Nanobody variants against a Helicobacter recombinase domain protein

The target was a resolvase/invertase-type recombinase catalytic domain-containing protein from Helicobacter.

Target sequence: MHYYIYPAGRTGRTLGKMLDYCEMNATYSFIDDSKKGITLKEQASRIKSQLEKNEAEIVIALTQGIAITQSRMAKLIKNLKTLEINRYFGNEFIQKIILRVCQKAQIEVQRLSSRGGGIY

Starting nanobody, numbered sequentially along the chain: EVQLVESGGGLVQPGGSLRLSCAASGRSFSVMDMAWYRQAPGKGRELVAGIDFLDTTDYADSVKGRFTISRDNAKNTLYLQMNSLRPEDTAVYYCVAREDLGLEGVSTDPSSYPYWGQGTLVTVSS

Folding the sequences together gives this model.
């Protein structure tokens, strides 16, 4: 399975490194509309083809528990809908990966920082 | 459980260099945020340099361009290369860690770090 992580902010880059740590036999790359070469628009045809074949998924990776997250989420979903992309994962996927990291590293999830709305 | 042991401290003349090492134990080294803190005589603990889970580094303004933080996940070791040392760099240097998965990054608040080494003394004097 290939994961398109949208966008390549701190949460998205953290998700990528967590996937590497968990050794899930998965690949990932980024969608970021602020970075030439990896925008949603530039990748849309490839992403749509891979979604249709169940070869990839999209994960929206935004920091939770801050005031602007809802408006940012709505914007990214609108960008996807404009390109007729209606399948994506959100915070629940990221929470599953965090739990796998904690299990592998023997970290109690309650030890993770609670700043900025706590654990995802 | 994480144990941290610093080494490499000593006496050095102004303008000299030292390299501090921190040997870490435990399974979580590669997923930790780590840092070097220091405490000069009669002063509080202050951040010197930090490196988070994403390998993003941060430095105190007083050491930028002179100190370099790095780590080797294969050896479970954190390093601090200290160049162009000054008398005001005299302090006990502590290796610190926390399990944050890079979510908040490097912190300037020492209470954010539950794991502390015993420290290594660096003295910069003519």
């Amino acid at each position: 399975m290939h994961y398109y992580i949208y966008p390549a902010g701190r949460t998205g880059r953290t998700l990528g490194k967590m996937l590497d740590y968990c050794e899930m036999n998965a690949t990932y790359s980024f969608i970021d509309d602020s970075k030439k070469g990896i925008t949603l628009k530039e990748q849309a045809s490839r992403i749509k083809s891979q979604l249709e074949k169940n070869e990839a998924e999209i994960v929206i990776a935004l920091t939770q528990g801050i005031a602007i997250t809802q408006s940012r989420m709505a914007k990214l979903i609108k960008n996807l809908k404009t390109l007729e992309i209606n399948r994506y994962f959100g915070n629940e996927f990221i929470q599953k990966i965090i739990l796998r990291v904690c299990q592998k590293a023997q970290i109690e999830v309650q030890r993770l920082s609670s700043r900025g709305g706590g654990i995802y | 459980e994480v144990q941290l042991v610093e080494s490499g401290g000593g006496l050095v003349q102004p303008g000299g260099s030292l390299r501090l090492s921190c040997a870490a134990s435990g399974r979580s080294f590669s997923v930790m945020d780590m840092a070097w803190y220091r405490q000069a005589p009669g002063k509080g603990r202050e951040l010197v340099a930090g490196i988070d889970f994403l390998d993003t580094t941060d430095y105190a303004d007083s050491v930028k361009g002179r100190f370099t933080i790095s780590r080797d996940n294969a050896k479970n070791t954190l390093y601090l290369q200290m160049n162009s040392l000054r008398p005001e760099d005299t302090a006990v240097y502590y290796c610190v860690a926390r399990e944050d998965l890079g979510l908040e990054g490097v912190s300037t608040d020492p209470s954010s770090y539950p794991y502390w080494g015993q420290g290594t003394l660096v003295t910069v004097s003519s």

All structures and outcomes here were computed from models of the binding interface, not measured.

The first variant combined R27W in CDR1 with F53V and L54I in CDR2, and scored below the start. Neither design could be placed reliably on the target, so contacts could not explain the difference.

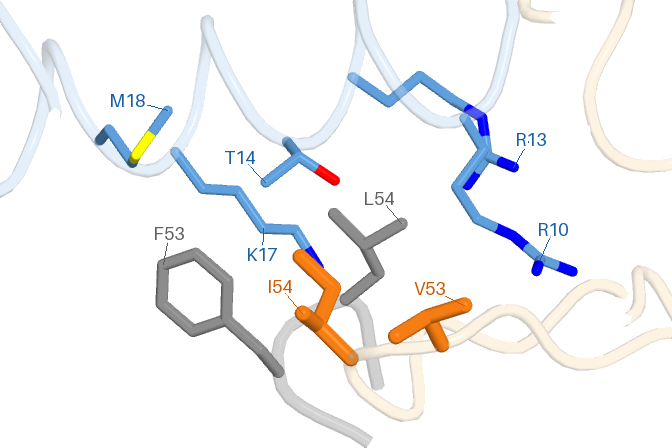
L54I and F53V near target R10, R13, T14, K17 and M18, with old side chains gray, new ones orange and target residues blue. Only one of the repeated predictions is pictured each time, with dashes for its possible hydrogen bonds; the text counts only contacts that most of the models share.

G105W in CDR3 was disfavored by the calculation. It exchanged a flexible glycine for a bulky ring, but the binding mode remained uncertain and the cause unclear. The start stayed the running best.

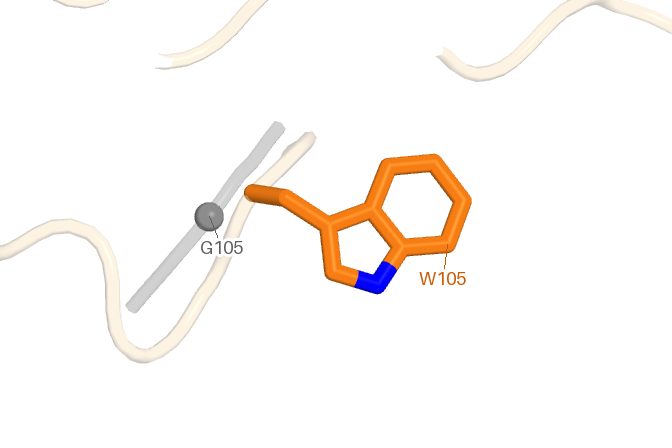
G105W, with the old binder overlaid on the new pose and no target residue close enough to draw.

E99Y in CDR3 increased predicted affinity and was carried forward. The nanobody now took a defined position, with its Y99 against target I107 and a backbone-to-backbone hydrogen bond to target Q110. An aromatic ring probably suited the nonpolar isoleucine better than a carboxylate did.

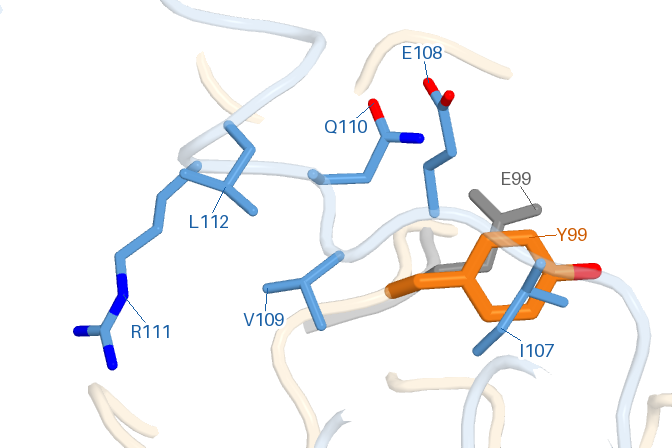
E99Y beside the target segment from I107 to L112.

L54E in CDR2 scored far below the running best. The leucine had rested against target R10, R13, T14 and K17, whereas the variant had no dependable placement. Despite the positive charges nearby, this position seemed to need nonpolar contact with the carbon portions of those side chains.

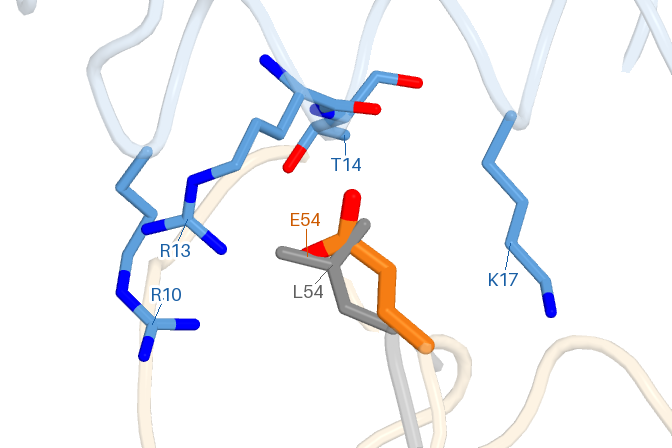
L54E overlaid on the earlier pose, with target R10, R13, T14 and K17.

Y99H gave a poorer predicted binder. Histidine still touched target I107, while its backbone hydrogen bond went to target S113 instead of Q110. The smaller, more polar ring may have covered the isoleucine less well.

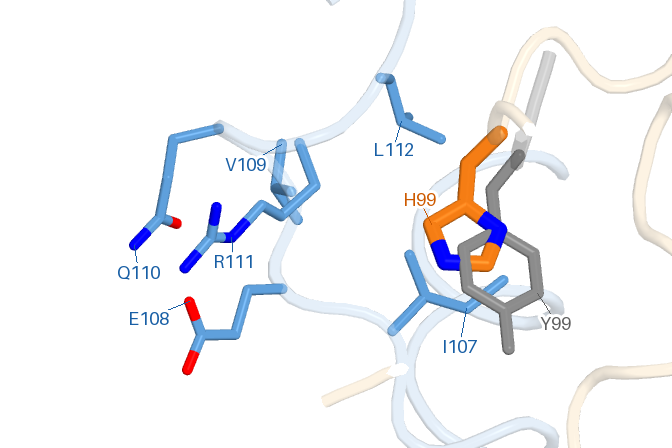
Y99H beside target residues I107 through L112.

T56D in CDR2 was favored by the calculation and joined E99Y in the running best. Threonine had only grazed target R10 and R13, but aspartate formed salt bridges with both. That charge pairing apparently outweighed the loss of a salt bridge between binder E104 and target R115.

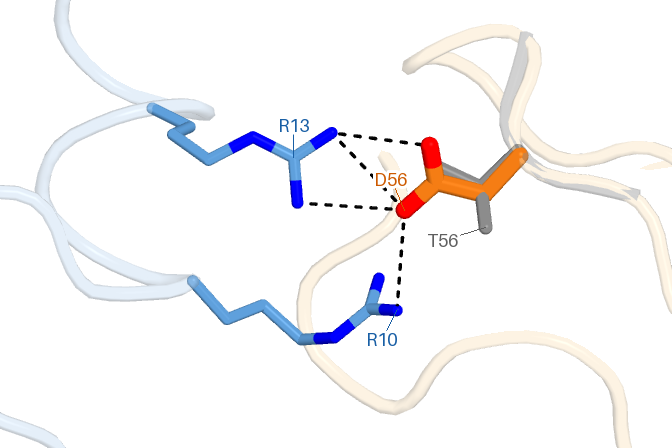
T56D with target R10 and R13.

With L101R in CDR3, predicted affinity decreased sharply. The leucine had sat among target I98, V101 and L112, and the variant could not be positioned with confidence. A charged side chain was probably a poor match for that hydrophobic patch.

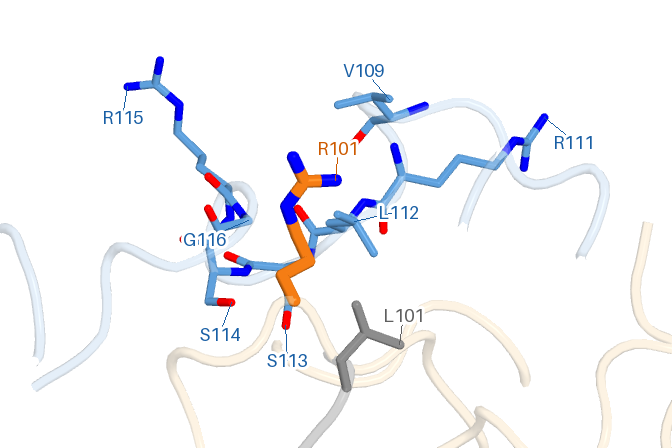
L101R overlaid on the earlier pose, with target V109 and R111 through G116.

R27H, S28R and D56E together scored about level with the running best and were not kept. Binder H27 lost the arginine's hydrogen bond to target Q106, while binder R28 bonded to the backbone of target A105 and Q106. Binder E56 preserved the salt bridges to target R10 and R13. Elsewhere, binder Y99 gained a backbone hydrogen bond to target S113, and binder E1 lost its salt bridge to target R111, so gains and losses may have cancelled.

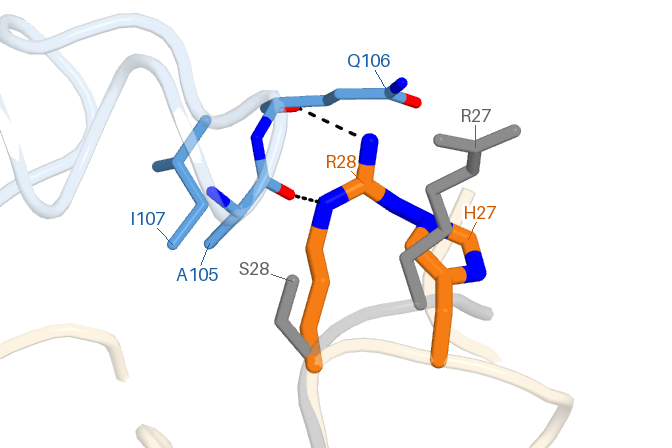
S28R and R27H near target A105, Q106 and I107.

R27P left predicted affinity essentially unchanged and was set aside. Proline lay against target I107 in place of the arginine's contacts with Q106, and binder S28 picked up target A105. The new packing may have offset the loss of polar contacts, including those from binder E1 and Y115 to target R111.

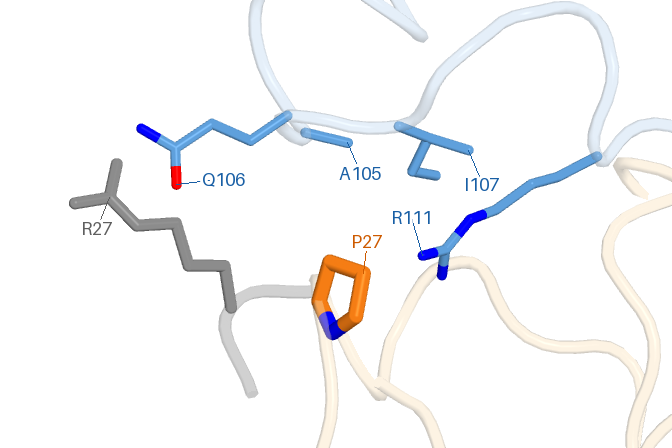
R27P with target A105, Q106, I107 and R111.

Y99D scored below the running best. By this stage the tyrosine lay against target I107, R111 and L112, its backbone paired with that of S113. Aspartate kept only the I107 contact, and binder R27 ended up near the like-charged target R111. As with the original glutamate, an acid appeared to be a poor substitute for a large ring.

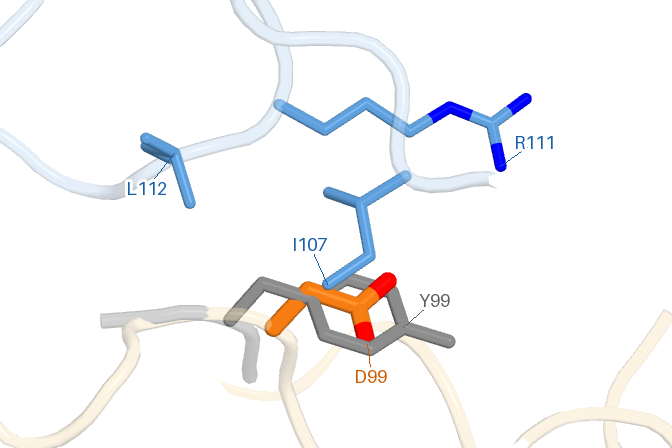
Y99D with target I107, R111 and L112.

V31L, F53T and L103G, one edit in each CDR, made no clear difference to predicted affinity and were not retained. Binder L31 reached target M18, but binder T53 gave up the phenylalanine's packing on target K17 and M18. Binder G103 traded the leucine's side-chain contacts for a backbone hydrogen bond to target R10. Salt bridges from binder D55 to target K17 and binder D56 to target R13 also disappeared, so the contacts did not readily explain the even result.

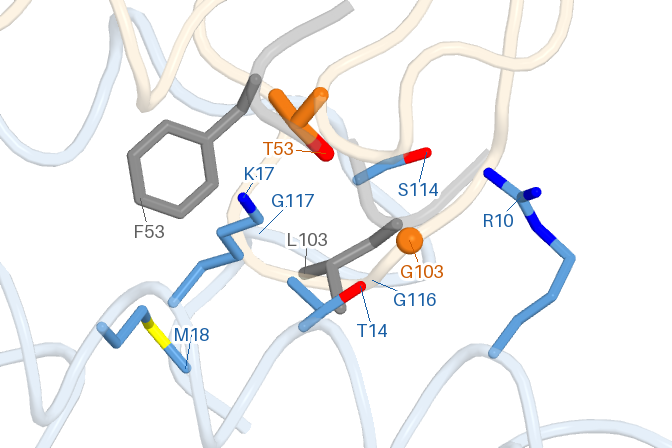
L103G and F53T near target R10, T14, K17, M18, G116 and G117.

L54Y was strongly disfavored by the calculation. The leucine's fit against the target helix from R10 to K17 gave way to an uncertain binding mode. Tyrosine was perhaps too bulky, which together with L54E suggested a need for a medium-sized nonpolar side chain.

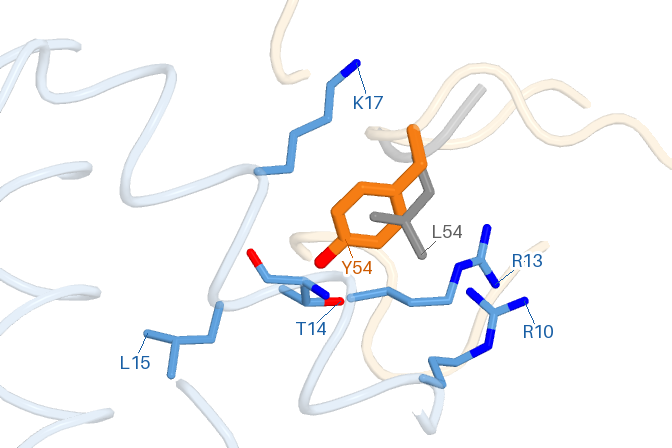
L54Y overlaid on the earlier pose, with target R10, R13, T14, L15 and K17.

D52Y in CDR2 produced a much poorer predicted binder. The aspartate had formed a salt bridge with target R10, and no reliable complex emerged with tyrosine. Lost charge, added bulk or both could have been responsible.

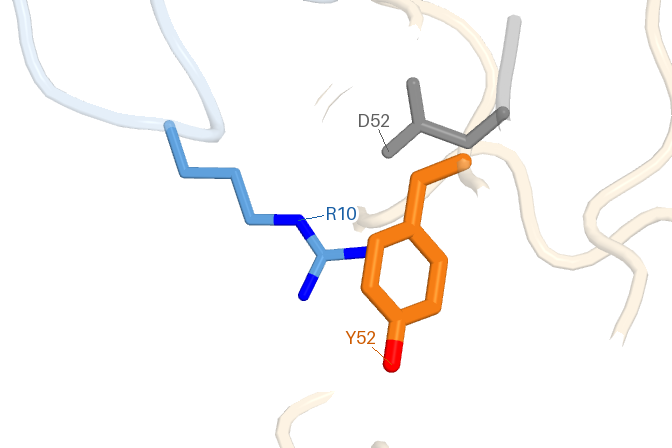
D52Y beside target R10.

R27S, S28D and L103F together scored above the running best and were all carried forward. Binder S27 made no persistent contact, while binder D28 left target I107 to pack against Y21 and A105 and hydrogen-bond to Y21. Binder L103 had touched target T14, G116, G117 and I119; the phenylalanine met target T11, T14, M18, I98, R115 and G116. Its ring plausibly suited the hydrophobic M18 and I98, although binder L101 lost its own contact with the latter. No variant isolated the source of the gain.

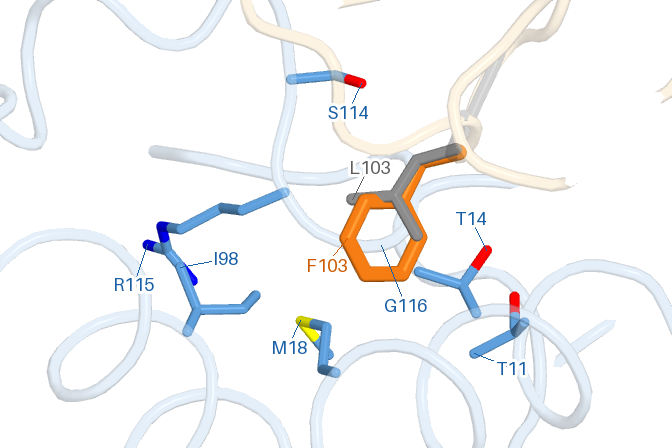
L103F among target T11, T14, M18, I98, S114, R115 and G116.

Combining D28S, D56N and Y99F greatly decreased predicted affinity. Binder S28 lost the hydrogen bond to target Y21, and binder F99 no longer touched target R111. Binder N56, being neutral, only brushed target R10 and R13, where aspartate had formed salt bridges. Binder L54 also lost contact with target R10, and binder L101 its backbone hydrogen bond to target T14.

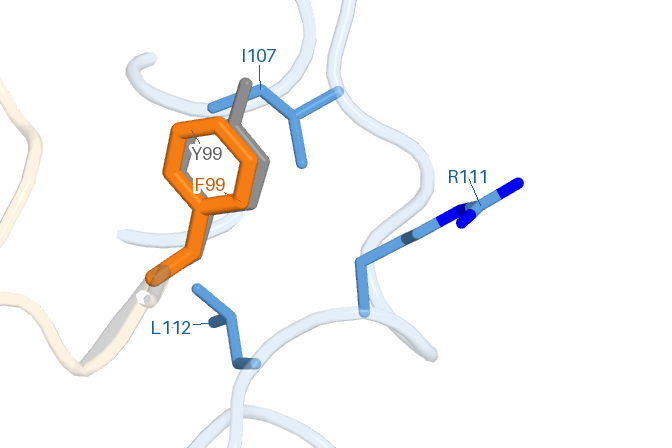
Y99F, within the combined variant, near target I107, R111 and L112.

Y99F alone scored about the same as the running best, which kept its tyrosine. Phenylalanine held on to target I107, L112 and the backbone bonds to S113, and touched C102 instead of R111. The hydroxyl therefore seemed dispensable.

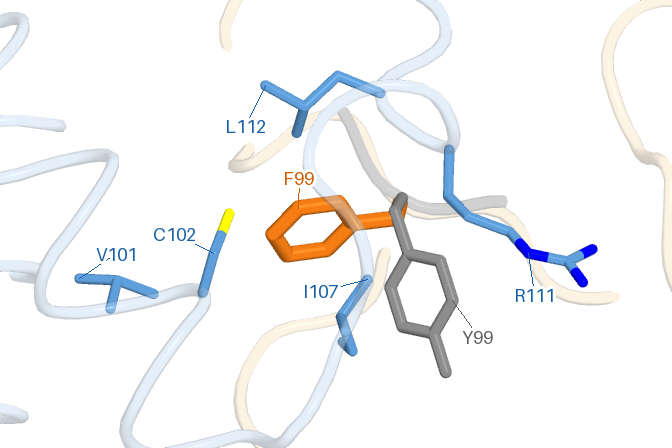
Y99F with target V101, C102, I107, R111 and L112.

D28S alone was neither favored nor disfavored and was not adopted. Serine rested on target I107 instead of Y21 and A105, so the hydrogen bond to Y21 appeared to matter little. Since D28S and Y99F were each tolerated, D56N was the likeliest cause of the combined variant's large drop, although it was never tried alone and the edits may have interacted.

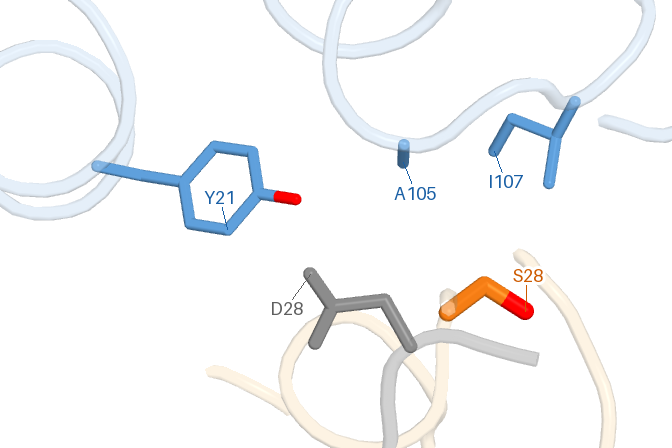
D28S with target Y21, A105 and I107.

The best design overall carried R27S, S28D, T56D, E99Y and L103F. It was a far better predicted binder than the start, with an interface modelled at moderate confidence.

Final sequence: EVQLVESGGGLVQPGGSLRLSCAASGSDFSVMDMAWYRQAPGKGRELVAGIDFLDDTDYADSVKGRFTISRDNAKNTLYLQMNSLRPEDTAVYYCVARYDLGFEGVSTDPSSYPYWGQGTLVTVSS

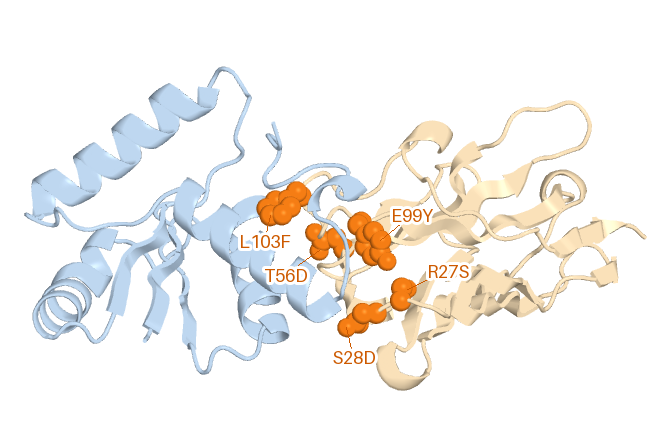
The whole final complex, with the target pale blue, the binder pale orange and side chains that differ from the start as orange spheres.

Against this target, the predictions favored acidic CDR2 side chains facing the basic helix: binder D52 paired with target R10, binder D56 with target R10 and R13, and the unedited binder D55 with target K17. Glutamate at binder position 56 was tolerated in one combination. Amid these charges, binder position 54 did best as leucine.

In CDR3, the predictions favored hydrophobic packing: tyrosine or phenylalanine at binder position 99 against target I107 and L112, and leucine at binder position 101 against target V101 and L112. Phenylalanine at binder position 103, reaching target M18 and I98, was supported only as part of a combination. Binder positions 27 and 28 accepted varied side chains. The changes the predictions argued against were an acid or histidine at binder position 99, arginine at 101, glutamate or tyrosine at 54, tyrosine at 52 and, probably, loss of the negative charge at 56.